The target is a DUF5622 domain-containing protein from Sulfolobaceae.

Target sequence: MLKHGKYIYVDLGNKYLKVRVLKSRDENSPDRYVLTRFVTKYRPRNVEIVKLDNLPIEVRDKITNYFL

Starting nanobody, numbered sequentially along the chain: QVQLVESGGGLVQPGGSLRLSCAASGSGSFFPVMGWYRQAPGKQRELVAHIIGVRRIEYADSVKGRFTISRDNAKNTVYLQMNSLKPEDTAVYYCNERLPADFFFDSDYYEGYDSWGQGTQVTVSS

The two are predicted to dock like this:
Amino acid sequence: MLKHGKYIYVDLGNKYLKVRVLKSRDENSPDRYVLTRFVTKYRPRNVEIVKLDNLPIEVRDKITNYFL
Amino acid sequence: QVQLVESGGGLVQPGGSLRLSCAASGSGSFFPVMGWYRQAPGKQRELVAHIIGVRRIEYADSVKGRFTISRDNAKNTVYLQMNSLKPEDTAVYYCNERLPADFFFDSDYYEGYDSWGQGTQVTVSS
Repeated sequence: MLKHGKYIYVDLGNKYLKVRVLKSRDENSPDRYVLTRFVTKYRPRNVEIVKLDNLPIEVRDKITNYFL
Repeated sequence: QVQLVESGGGLVQPGGSLRLSCAASGSGSFFPVMGWYRQAPGKQRELVAHIIGVRRIEYADSVKGRFTISRDNAKNTVYLQMNSLKPEDTAVYYCNERLPADFFFDSDYYEGYDSWGQGTQVTVSS
């Protein structure tokens, strides 16, 4: 399945990580969140921004391991 | 497409030093796994060092204490400082960028990517 979902940004403190959310997946499933390699230091506008701590732990751990 | 451009190779005497650089460009602005591999004549390509994220670093046992990998995220560049070089370090050194298979790129989220530079020759000889 390709391109099902929307983009959000995760606030990492000093930068923002673009993440795809697969709306068809359960909200507590780590598979709902697919990481990209797009990072910006500028706060994005007109887009959902979520805090890292609000993500499922497996997603938080992955982001921490690869981006922090 | 990610492009990797290596520089800094050359001929050096045993005990000498070289600094390799690899600049990454293309799609994306952060490269979660970057590192260096090397291939000597008649041998398989082997990991030398890589950085995972910002500060997680792994070295091959044969280079620990002699080589230091670092990155400059503002320039999307990874460096390999090679000290106390030995003839056994003679090889073509390749920069590599790797995305684990569970990452989403500008395509299917099950797709993994890796990109390789063209290689830079390091020769350690008297």

All structures and binding outcomes here are computational predictions, not measurements.

What does the binder mutation E111Y do at a CDR3 position that has no lasting contact with the target?

Result: It is predicted to be tolerated, with no real change. The tyrosine finds no steady partner either, and the starting design remains the incumbent, the best so far.

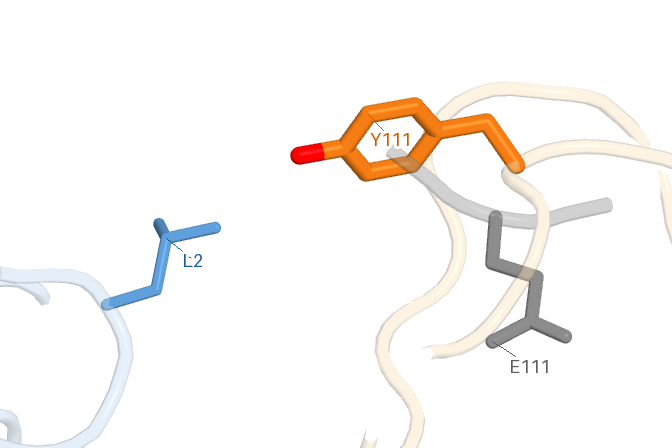
E111Y is shown with target L2, with the old side chain in gray, the new one in orange and the target in blue. The close-ups each come from a single predicted structure, whose polar contacts are dashed; only those that persist from model to model count as bonds in the text.

In CDR1, P32 rests against target Y66 and F67. How does P32V fare?

Result: This variant is computed to be favorable and becomes the incumbent. V32 keeps only the Y66 contact, but CDR3 gains: binder L99 meets target R37, F103 reaches target T36, and D102 hydrogen-bonds to target Y66. Binder F30, F31 and V33 give up some packing. Removing proline's backbone constraint may let the loops settle differently.

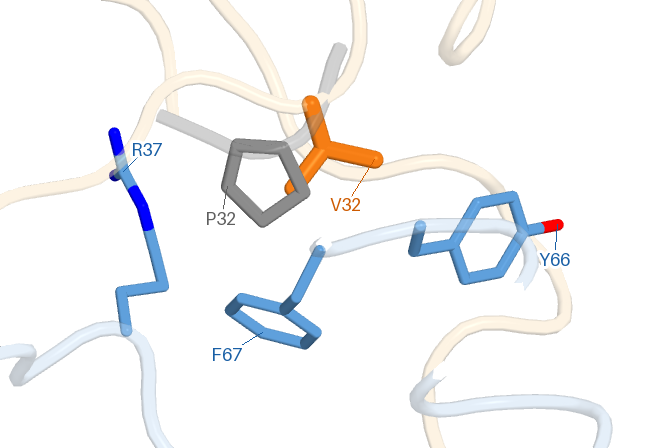
P32V is shown with target R37, Y66 and F67.

F104 in CDR3 only grazes target V34 and L35. What follows from F104L?

Result: Leucine is predicted to be tolerated, with no net gain, so the incumbent stays. It contacts target Y7, R20, V34 and T36 and forms a backbone hydrogen bond with L35. Losing the bond from binder D102 to target Y66 may offset these additions.

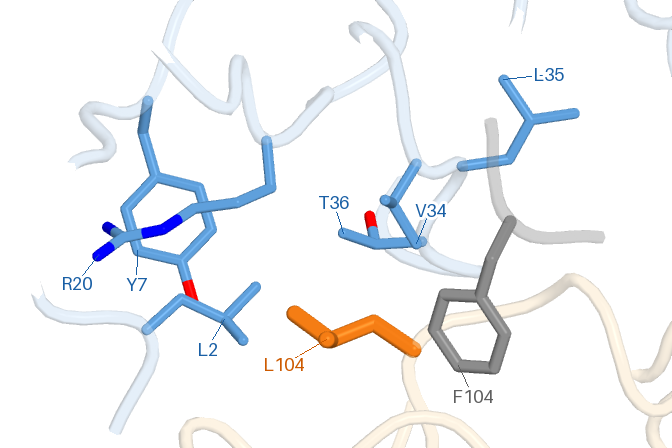
F104L is shown with target Y7, R20, V34, L35 and T36, the old binder overlaid on the new pose.

F30 in CDR1 lies against target F67 and shares a backbone hydrogen bond with target R37. What is the effect of F30W?

Result: The mutation is computed to be unfavorable. Tryptophan keeps both interactions, touches target V39 and hydrogen-bonds to the backbone of target Y66, so the contacts do not explain the setback.

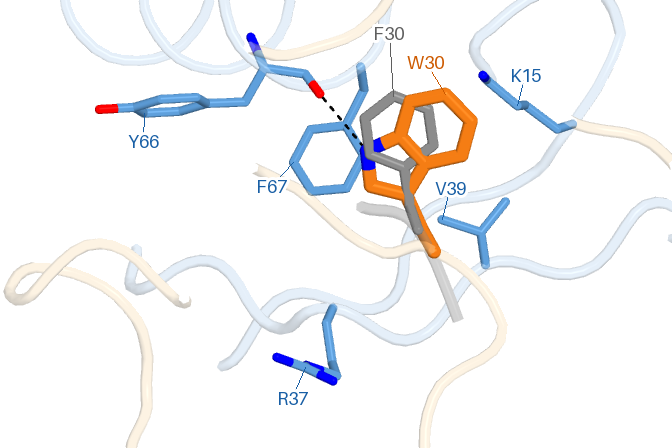
F30W appears with target R37, V39, Y66 and F67.

G28 in CDR1 brushes target R37, while F103 in CDR3 sits against target L35, T36, Y66 and F67. What happens with G28H and F103W together?

Result: The pair is predicted to be severely damaging, and the binder cannot be placed reliably. Tryptophan may be too bulky for this site, though the histidine could also be responsible.

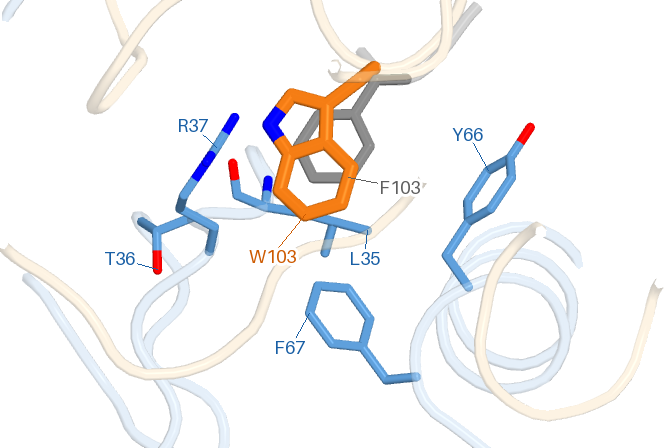
F103W is shown with target L35, T36, R37, Y66 and F67.

E97 in CDR3 forms a salt bridge with target R37. How does E97K compare?

Result: The charge reversal is computed to be highly unfavorable, leaving no dependable binding arrangement. It probably turns attraction to the arginine into repulsion.

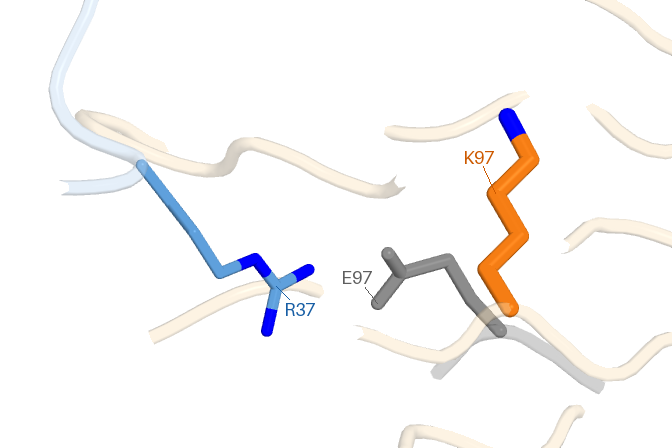
E97K is shown with target R37, the variant overlaid on the earlier pose.

What does F103R do in place of the binder ring that contacts target L35, T36, Y66 and F67?

Result: Arginine is predicted to be damaging. The binder shifts, R103 forms salt bridges with target D31 and E58, and binder F104 meets target P30, L35 and E58. These gains apparently fall short of replacing the ring's hydrophobic packing.

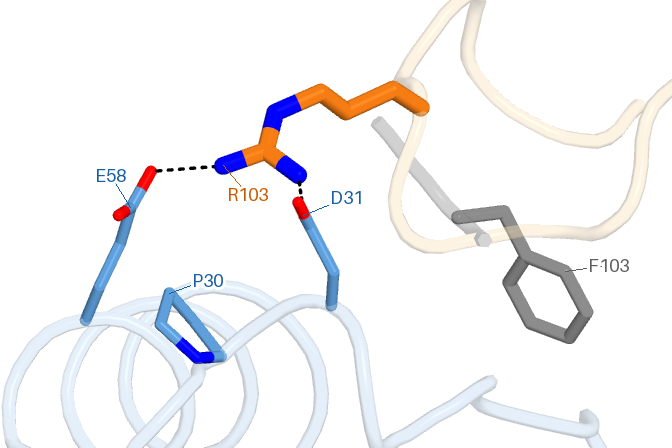
F103R appears with target P30, D31 and E58, the old binder overlaid on the new pose.

Binder G28 lightly touches target R37, and D108 in CDR3 has no steady partner. What comes of G28S with D108S?

Result: This variant is predicted to be strongly advantageous and takes over as incumbent, retaining P32V. Neither serine holds a target contact, although binder S29 now leans on target R37. That hardly explains so large a gain. Loop shape or the loss of a negative charge may matter, and neither mutation can be credited alone.

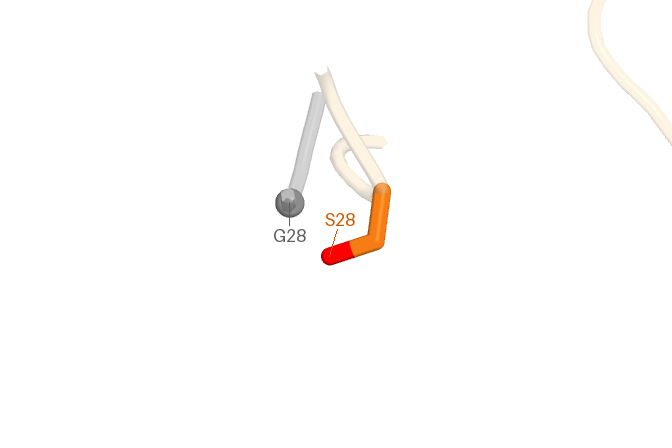
G28S is shown with the old binder overlaid on the new pose and no target residue near enough to draw.

S29 in CDR1 touches target R37, and P100 in CDR3 rests on target Y66. How do S29Y and P100T fare together?

Result: They are computed to be very unfavorable, and no trustworthy pose emerges. Tyrosine could crowd the arginine, threonine could loosen CDR3, or both.

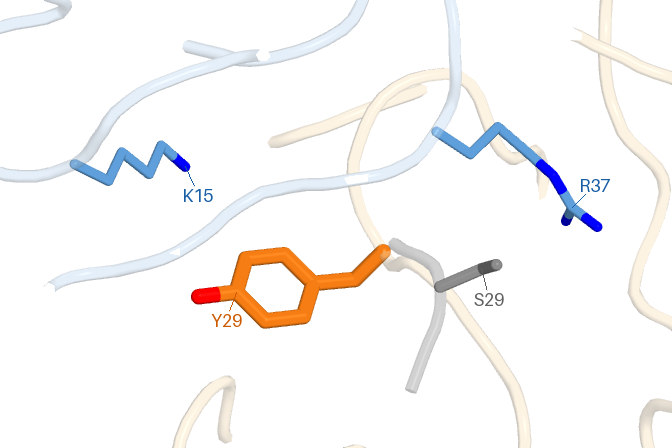
S29Y is shown with target K15 and R37, the variant overlaid on the earlier pose.

What if P100G alone replaces the binder proline lying against target Y66?

Result: Glycine is predicted to be severely damaging, again leaving the binder's placement uncertain. Proline probably supplies both a packing surface and a rigid backbone, which would also fit the outcome with threonine.

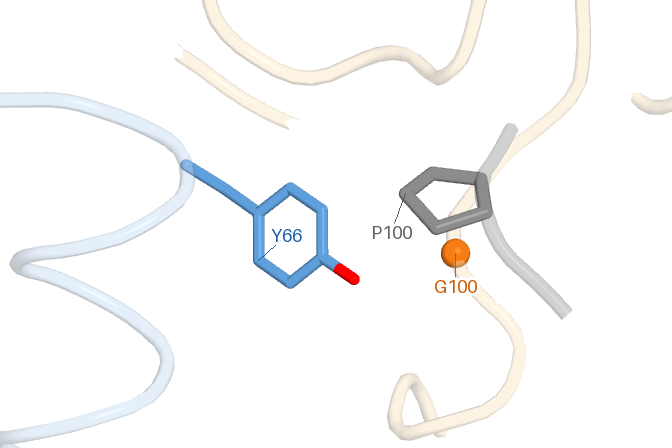
P100G appears beside target Y66.

In the incumbent, F103 nestles among target L35, R37, Y66 and F67. What does F103E change?

Result: Glutamate is computed to be strongly unfavorable. It holds no steady contact, and the binder moves, its F104 leaving target V34 for P30 and L35. A charged group likely suits this largely hydrophobic patch poorly, even with an arginine nearby.

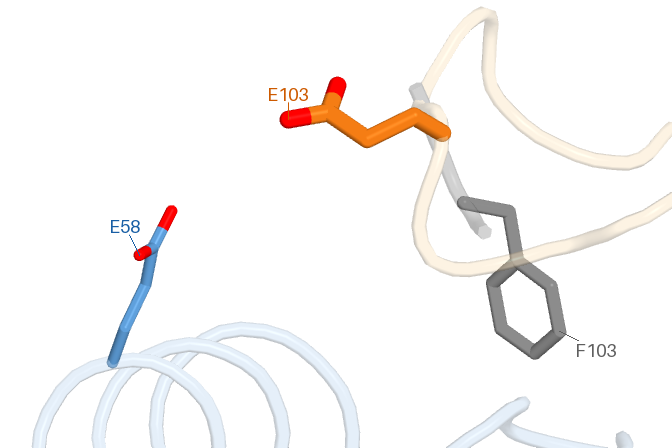
F103E is shown with target E58, the old binder overlaid on the new pose.

With binder F103 in that same patch and F104 against target V34, what is the effect of F103P plus F104Y?

Result: The combination is predicted to be highly damaging. In an altered pose, P103 has no lasting contact, while Y104 touches target P30, L35, V59 and K62 and bonds to the L35 backbone. Loss of the ring at 103 is a plausible cause, though the mutations are not separated.

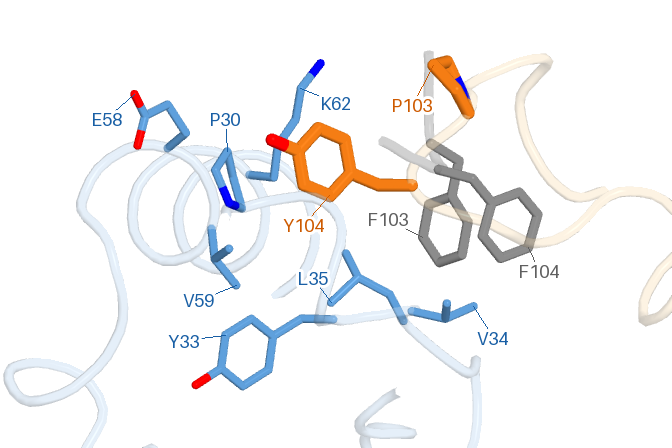
F103P and F104Y appear with target P30, V34, L35, V59 and K62.

In CDR3, F104 contacts target V34, and Y109 contacts target L22 and V34. What follows from F104M with Y109F?

Result: This pair is computed to be very unfavorable. The binder repositions, with M104 meeting target R20 and bonding to the backbone of target L35, while F109 loses steady contact. Since leucine at 104 is tolerated in an earlier incumbent, suspicion falls on the missing tyrosine hydroxyl, but methionine may contribute.

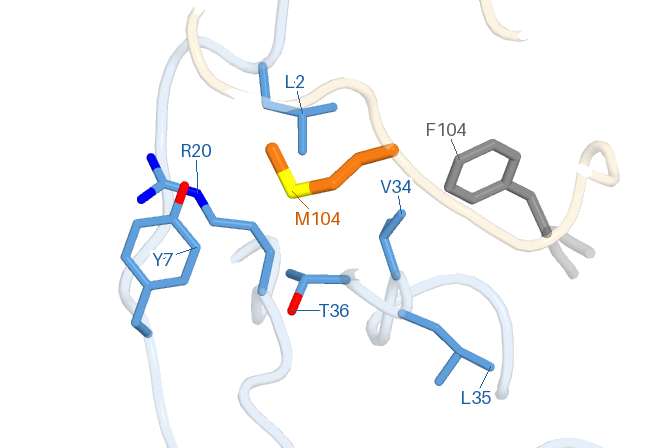
F104M is shown with target R20, V34 and L35, the old binder overlaid on the new pose.

V54 in CDR2 lies against target L68. How does V54R compare?

Result: The mutation is predicted to be damaging. Arginine keeps the L68 contact but approaches target K15, and binder F103 loses touch with target R37. Repulsion from the lysine is a likely reason.

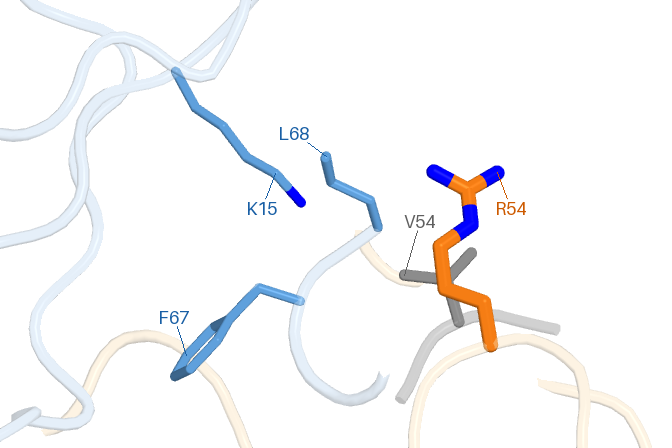
V54R appears with target K15, F67 and L68.

Binder V32 now touches target R37 and Y66. What happens when V32P restores the original proline?

Result: The reversion is computed to be strongly unfavorable. P32 makes no stable contact, the pose changes, and target R37 loses its interactions with binder S29 and E97 and its backbone bond to binder F30. Proline seems to hold CDR1 in a less suitable shape.

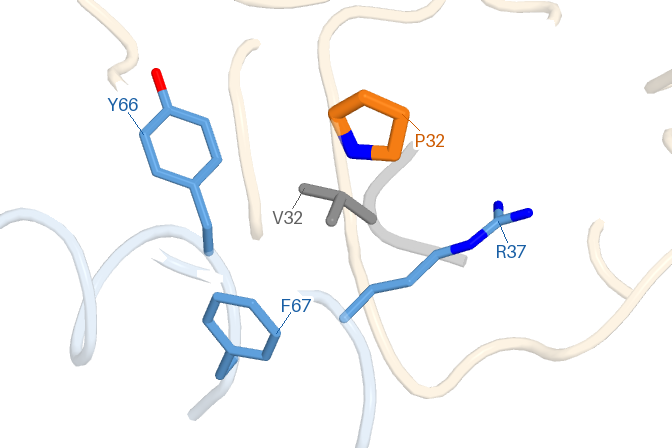
V32P is shown with target R37, Y66 and F67.

Binder F103 contacts target L35, R37, Y66 and F67, while D106, also in CDR3, forms a salt bridge with target R25 near the like-charged target D31. What do F103L and D106N do together?

Result: They are predicted to be severely damaging. L103 reaches only target Y66 and F67, and N106 merely skims target R25 and D31. Reduced packing, the lost salt bridge or both may outweigh any relief of repulsion.

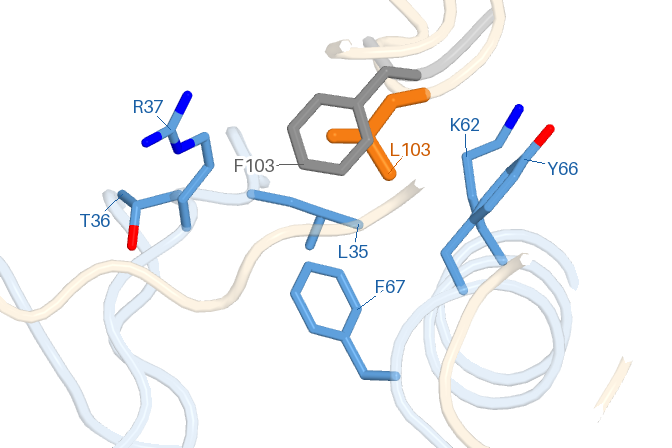
F103L appears with target L35, R37, Y66 and F67.

The best design overall carries G28S, P32V and D108S. It is computed to be far more favorable than the start, with a confidently predicted interface.

Final sequence: QVQLVESGGGLVQPGGSLRLSCAASGSSSFFVVMGWYRQAPGKQRELVAHIIGVRRIEYADSVKGRFTISRDNAKNTVYLQMNSLKPEDTAVYYCNERLPADFFFDSSYYEGYDSWGQGTQVTVSS

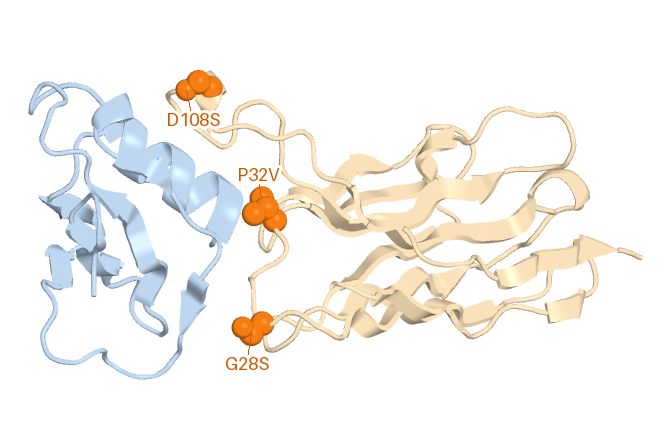
The final complex shows the target in pale blue, the binder in pale orange and the mutated side chains as orange spheres.

The predictions favor a binder that surrounds target R37 and covers the hydrophobic surface of target L35, Y66 and F67. In CDR3, that means an acidic residue at 97, proline at 100 and phenylalanine at 103. In CDR1, they prefer phenylalanine to tryptophan at 30 and valine to proline at 32. Serines at binder positions 28 and 108 are favored as a pair. Binder D106 and Y109 appear worth keeping, although each is changed only alongside another mutation, while position 104 can accept leucine.

The predictions argue against a charge at binder position 103, positive side chains facing target R37 or K15, and added flexibility at binder position 100. They also show that extra contacts alone need not improve modelled binding.